# Substitutions in a minibinder against Cbei_0205

The target was the uncharacterized protein Cbei_0205 from Clostridium beijerinckii.

Target sequence: MDRFNCILNDTEYIYYLKRNKKFEKDRKFCKHNLKHFLDVARIAQLINLEESLGFNKEIIYTTAILHDIGKSLQYENGTPHEISSWEISKEILHNYRYNEEEIEIIKQGILGHRDKKSENFAQLMYRADKLSRLCISCKSIDECNWGDEKKNFKIYY

Starting binder: GSRRRISRLEFEHLFREYLRQRFGKEVGDLNEAQVKFIRRLFRRYVRGEGDESYFTEEDKRAFLRELHAYLEAQQ

This is the structural model for those sequences.
Amino acid sequence: MDRFNCILNDTEYIYYLKRNKKFEKDRKFCKHNLKHFLDVARIAQLINLEESLGFNKEIIYTTAILHDIGKSLQYENGTPHEISSWEISKEILHNYRYNEEEIEIIKQGILGHRDKKSENFAQLMYRADKLSRLCISCKSIDECNWGDEKKNFKIYY
Amino acid sequence: GSRRRISRLEFEHLFREYLRQRFGKEVGDLNEAQVKFIRRLFRRYVRGEGDESYFTEEDKRAFLRELHAYLEAQQ
Repeated sequence: MDRFNCILNDTEYIYYLKRNKKFEKDRKFCKHNLKHFLDVARIAQLINLEESLGFNKEIIYTTAILHDIGKSLQYENGTPHEISSWEISKEILHNYRYNEEEIEIIKQGILGHRDKKSENFAQLMYRADKLSRLCISCKSIDECNWGDEKKNFKIYY
Repeated sequence: GSRRRISRLEFEHLFREYLRQRFGKEVGDLNEAQVKFIRRLFRRYVRGEGDESYFTEEDKRAFLRELHAYLEAQQ
């Protein structure tokens, strides 16, 4: 977990995390903040352990804190946030001794976290992201344009 | 080796405190060009790899000198 914690303190990571907060200041729907990212990480690790999937905890947590880091660019210029999140993450991961195999796994998790057809690690991240949603307490649920398959009304983790 | 080196983690905190004290800026007040310049400075001066990265006192001073000159030129 040392590399994961280094990323949380990386100046470029903090910059983009704060950009998400700035662009979401008045957002009434789900926000893409550190609290959300850590919820995804913990849910993904619980699934990983309960289903004996064998993924590395640090890789799960690293992927979770990076997966939506590029959301501000989607608000700003329309670039899909999984694309921007990967481009930002690529630069950060090289700072902290992630090897090529680890980087490829993280890349797949970031790029595939919105795709229900994803497989393996990307599917884990997709499931955790969906299960992290707190639609049961969402004050804007009546205005939410997501289909039921994207919402989550139950707590499993 | 010298016992005067600082870990990258410690220097990230020192750098952000320097930014606040010297320029009155938080990281969130930067723009993308400034952040990319800072990334280049970290890569130029950092020693070691990954979570064991560090800076010497000389590296720290050179980093901050270049950063100061860059940010002053943008005011």

All structures and outcomes here are predictions, with no affinity measurements behind them.

## The helices facing target Asn9 and Thr11

The first variant was E12Q/E32L/R39K. Binder Glu12 had hydrogen-bonded to target Thr11 beside the like-charged Asp10, Glu32 had hydrogen-bonded to target Tyr15 and Tyr16, and Arg39 had formed salt bridges with target Glu12 and Glu91. The variant was a poorer predicted binder than the start. Gln12 bonded to target Asn9 and Tyr96, and Leu32 lay against target Tyr16. Lys39 no longer reached target Glu91, and binder Arg8 lost its bridge to target Asp10, which may have outweighed any relief of charge repulsion.

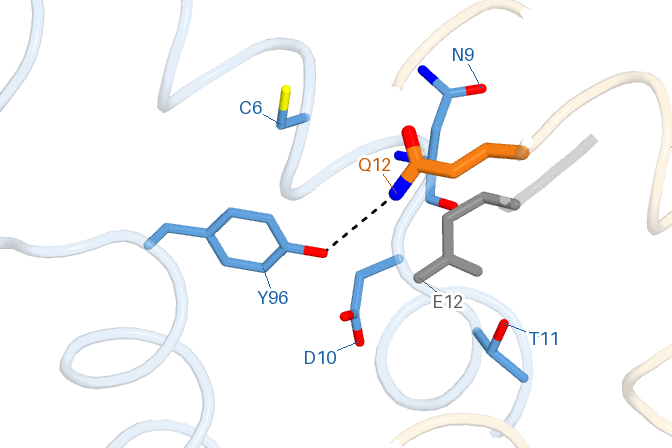
E12Q, with the old side chain gray, the new one orange, and target Cys6, Asn9, Asp10, Thr11 and Tyr96 blue. Here and below, any dashes link polar atoms that lie close in one sampled model; only those that persist from model to model count as bonds in the text.

L9S replaced a binder leucine that rested on target Asn9. Predicted affinity decreased relative to the start. Ser9 made only a backbone hydrogen bond to that asparagine, and new bonds from binder Arg16 apparently did not repay the lost nonpolar contact.

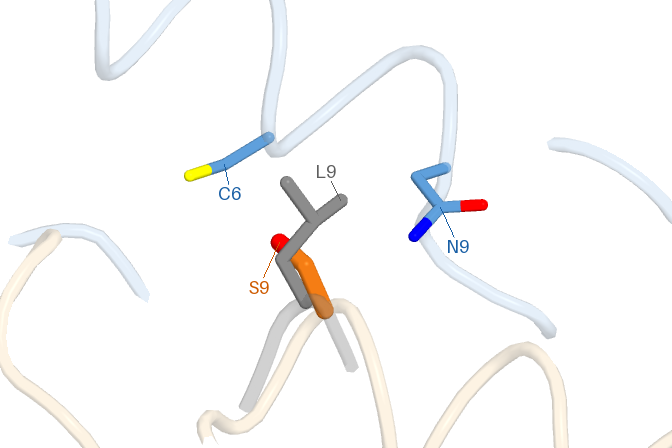
L9S beside target Cys6 and Asn9.

R16H changed a binder arginine that touched target Ile14 and hydrogen-bonded to the Asn9 backbone. It came out ahead in the prediction and became the running best. His16 bonded to target Thr11 instead. A compact, mostly neutral ring may have fitted here more easily than a long, flexible cation.

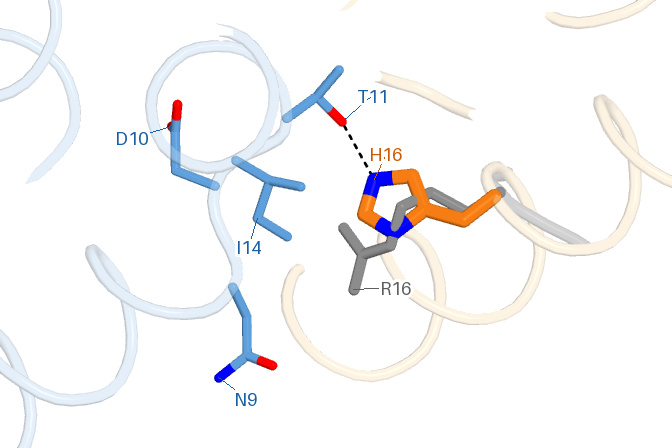
R16H among target Asn9, Asp10, Thr11 and Ile14.

E12Q/E32L/R39K was then applied with His16 present. Binder Glu12 had still been next to target Asp10 and Thr11, Glu32 bonded to target Tyr15 and Tyr16, and Arg39 paired with target Glu12 and Glu91. The set was computed to be favorable and was carried forward.

Gln12 hydrogen-bonded to target Tyr96 and the Cys6 backbone, Leu32 covered target Tyr15, and Lys39 held both target glutamates. Binder Arg8 and Leu9 also gained contact with target Cys6 and Asn5, respectively. Removing an acid near target Asp10 plausibly helped, though no substitution was isolated. The same set had been unfavorable alongside Arg16, so its value depended on binder position 16.

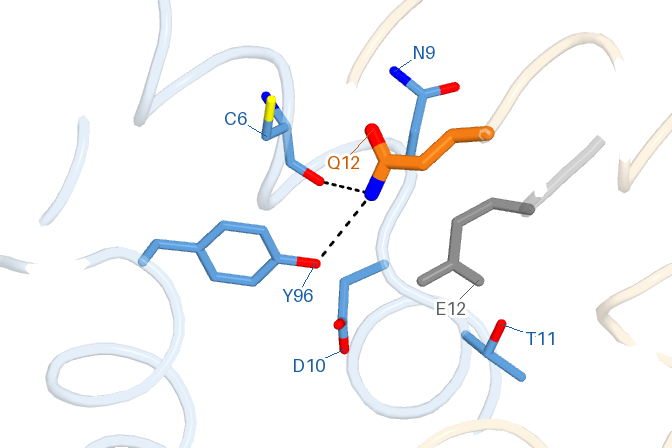
E12Q near target Cys6, Asn9, Asp10, Thr11 and Tyr96.

Next came L9N/D29E/V35Y. Binder Leu9 had touched target Asn5, Cys6 and Asn9, Asp29 had paired with target Lys18, and Val35 had nestled among target Thr11, Glu12 and Tyr15. This was a far poorer predicted binder than the running best. It could not be placed reliably on the target, leaving no contacts to interpret. Crowding by tyrosine and loss of the leucine were both possible causes.

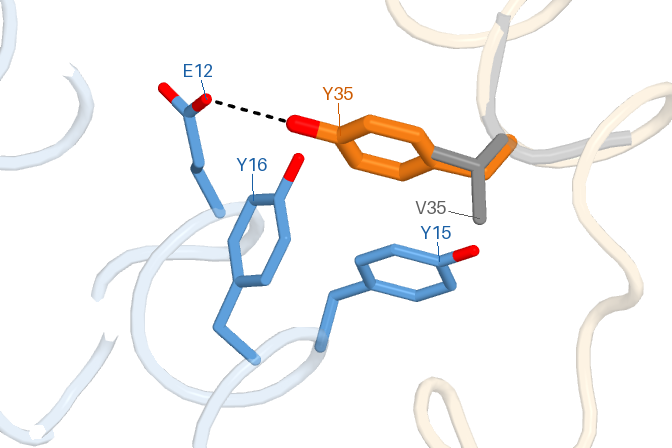
V35Y with target Glu12, Tyr15 and Tyr16, the old binder laid onto the new pose.

H16N exchanged the binder histidine, which by now lay against target Asn9 and bonded to its backbone. Predicted affinity decreased sharply, and no trustworthy binding arrangement emerged. Asparagine is also compact and can hydrogen-bond, so histidine's advantage probably involved the shape or reach of its ring.

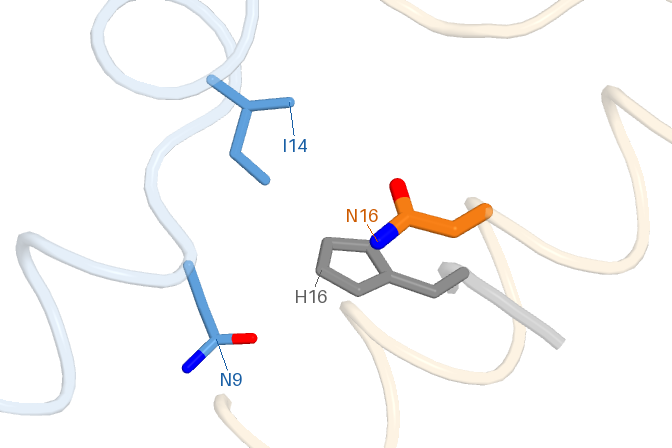
H16N beside target Asn9 and Ile14.

## Around target Tyr96 and Arg97

G48V added a side chain to the binder's strand, where glycine had made a backbone hydrogen bond to target Arg97. Predicted affinity increased, and Val48 joined the running best. The valine leaned against that arginine, probably using the nonpolar stretch of its side chain. Valine's preference for strands may also have steadied the backbone.

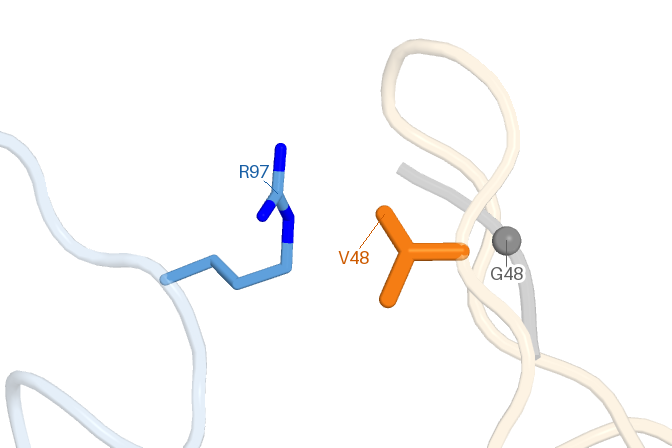
G48V next to target Arg97.

Q12M replaced the binder glutamine that bonded to target Tyr96 and the Cys6 backbone. The variant came out slightly behind in the prediction. Met12 still touched target Cys6, Asn9 and Tyr96 but made no hydrogen bonds, suggesting that filling this space with a neutral chain supplied much of glutamine's value.

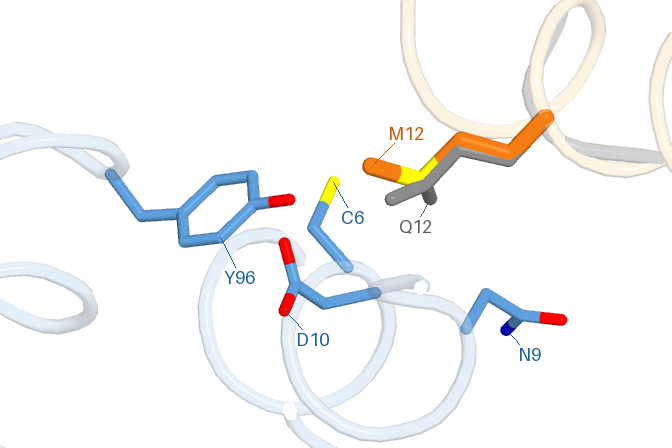
Q12M among target Cys6, Asn9, Asp10 and Tyr96.

R8I removed a binder arginine that lay across target Cys6 and Tyr96 and bonded to the Asn95 backbone. Predicted affinity was essentially unchanged, and Arg8 stayed. Ile8 preserved the packing without the hydrogen bond, so covering this patch seemed to matter more than charge.

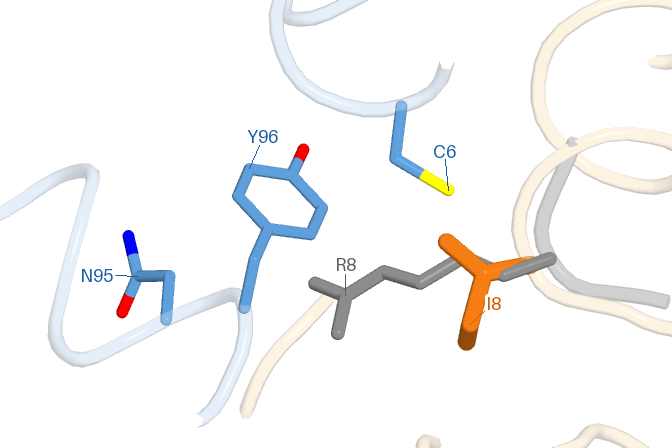
R8I with target Cys6, Asn95 and Tyr96.

## Across both helices and their connecting loop

In R8M/V35Q/R43K, the binder residues replaced were Arg8 over target Cys6 and Tyr96, Val35 against target Thr11, Glu12 and Tyr15, and Arg43, the partner of target Glu91. The combination was computed to be strongly unfavorable. Met8 kept the packing, but Gln35 lost target Glu12, and Lys43 only grazed target Glu91 and Asn95. Binder Ile38 also left target Thr11. A loosened second helix was a likely cause, although the individual effects could not be separated.

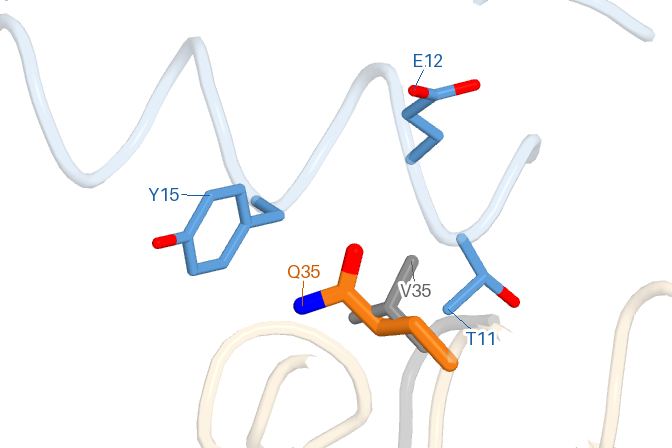
V35Q facing target Thr11, Glu12 and Tyr15.

L9A/Q21R/V48A altered binder Leu9, which touched target Asn5, Cys6 and Asn9; Gln21, which had no consistent partner; and Val48, which met target Arg97. It came out far behind in the prediction. Ala9 fell short of target Asn9, Ala48 scarcely reached target Arg97, and Arg21 found no lasting contact either. Trimming the nonpolar side chains probably cost useful packing, in line with the single substitutions at binder positions 9 and 48.

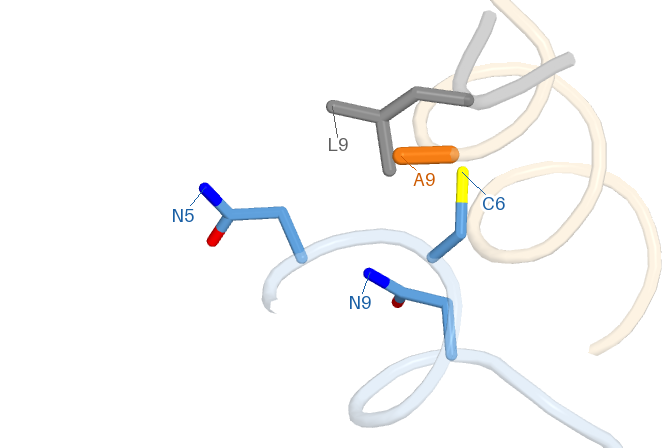
L9A beside target Asn5, Cys6 and Asn9.

I38N put an amide where binder Ile38 had rested against target Thr11. The result was a poorer predicted binder. Asn38 hydrogen-bonded to that threonine, while binder His13 lost its bond to target Asn9. An amide must give up water to enter an interface, and the new bond may not have covered that cost.

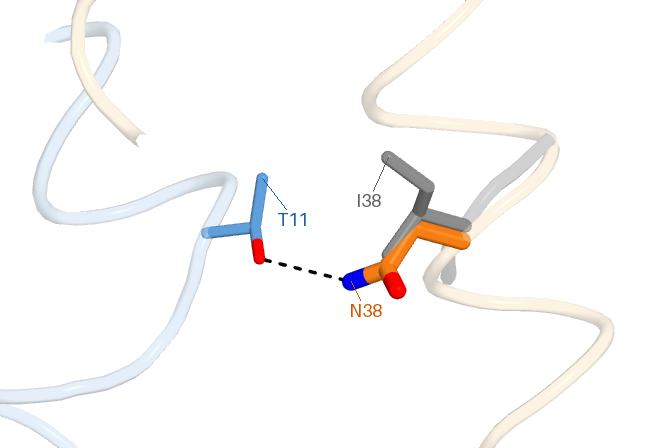
I38N next to target Thr11.

Q12D/V27H/K39R followed. Binder Gln12 had bonded to target Cys6 and Tyr96, Val27 had touched target Thr11 and Ile14, and Lys39 had bridged target Glu12 and Glu91. Predicted affinity decreased greatly, and the modelled complex was too uncertain for contacts to explain why. Returning an acid to the neighborhood of target Asp10 was one suspect, and disturbing the valine's fit was another.

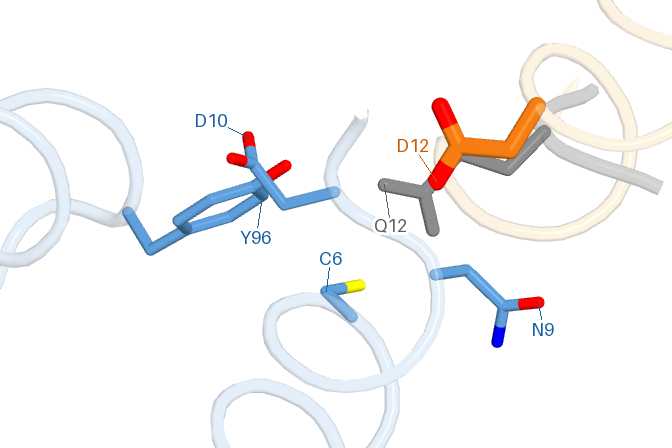
Q12D near target Cys6, Asn9, Asp10 and Tyr96.

L9Y/V35W/R43Y placed aromatics where binder Leu9 had met target Asn5, Cys6 and Asn9, Val35 had met target Thr11, Glu12 and Tyr15, and Arg43 had paired with target Glu91. It was a much poorer predicted binder, and it sat differently on the target. Trp35 extended to target Tyr16 and bonded to target Glu12, Tyr43 bonded to target Asn95, and Tyr9 had no stable partner. Binder Arg8 and Gln12 lost interactions with target Cys6, suggesting that the added bulk displaced the first helix.

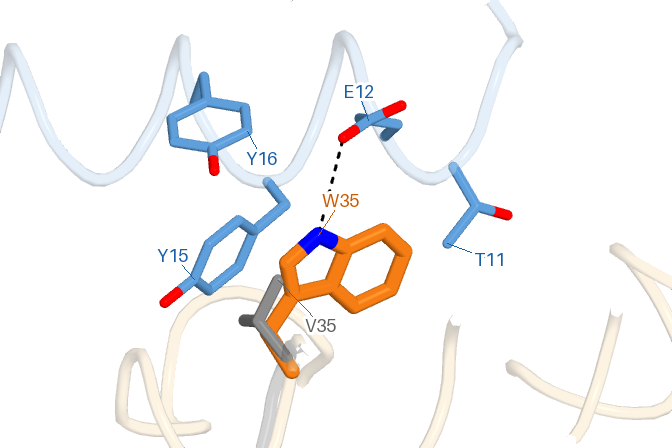
V35W with target Thr11, Glu12, Tyr15 and Tyr16, the old binder laid onto the new pose.

D29Q neutralized the binder loop aspartate that paired with target Lys18. The prediction came out about level, so Asp29 was retained. Gln29 made no persistent contact, implying that the salt bridge was worth little, as is common for pairs exposed to water.

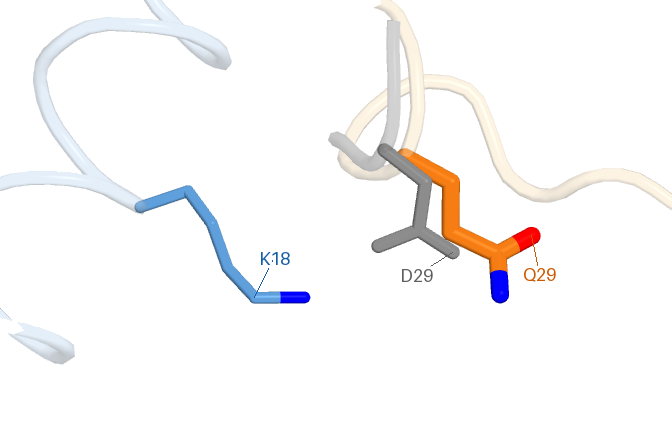
D29Q beside target Lys18.

Q12K introduced a positive charge where binder Gln12 had touched target Asn9 and bonded to Cys6 and Tyr96. It was computed to be highly unfavorable. Lys12 reached target Asp10, without a salt bridge, and kept the Tyr96 bond but left Cys6. Binder Arg8 also lost target Cys6, and binder Leu9 and His13 lost interactions with target Asn9. The longer, charged chain probably unsettled its neighbors along the helix.

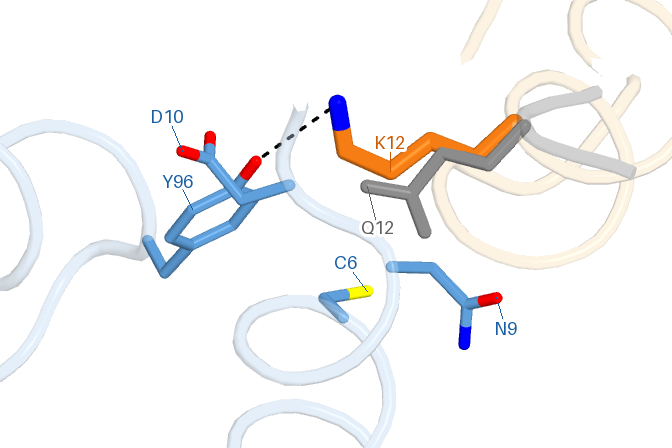
Q12K among target Cys6, Asn9, Asp10 and Tyr96.

## The interface as a whole

The best design carried E12Q/R16H/E32L/R39K/G48V. It was a far better predicted binder than the start, with a confidently modelled interface.

Final sequence: GSRRRISRLEFQHLFHEYLRQRFGKEVGDLNLAQVKFIKRLFRRYVRVEGDESYFTEEDKRAFLRELHAYLEAQQ

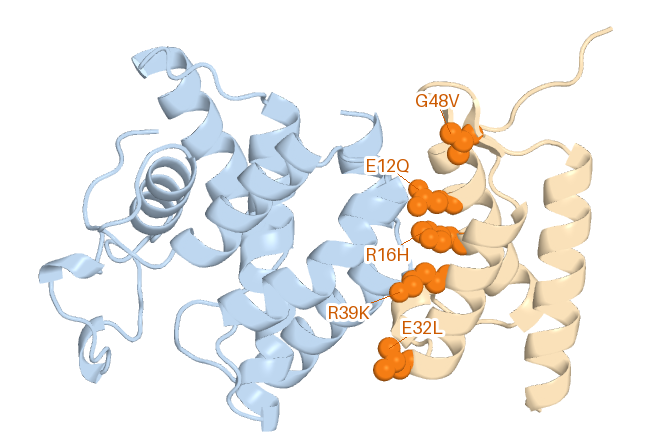
The final complex, with the target pale blue, the binder pale orange and side chains that differ from the start as orange spheres.

On the binder's first helix, the predictions favored a close fit around target Cys6, Asn9 and Tyr96. That meant leucine at 9, histidine at 16 and a neutral chain at 12, with glutamine slightly ahead of methionine. Position 8 accepted arginine or isoleucine.

Elsewhere on the binder, they favored modest nonpolar side chains: Ile38 against target Thr11 and Val48 against target Arg97. The best model also used binder Val27, Leu32 and Val35 along the target helix bearing Thr11 and Tyr15, and binder Lys39 and Arg43 opposite the target's glutamates, although these positions were only varied in combinations. The charge at binder position 29 appeared dispensable.

The predictions argued against charge at binder position 12, small polar replacements at 9 or 38, and asparagine at 16. They also disfavored combinations that trimmed the nonpolar contacts or swapped in large aromatics, even when new hydrogen bonds formed.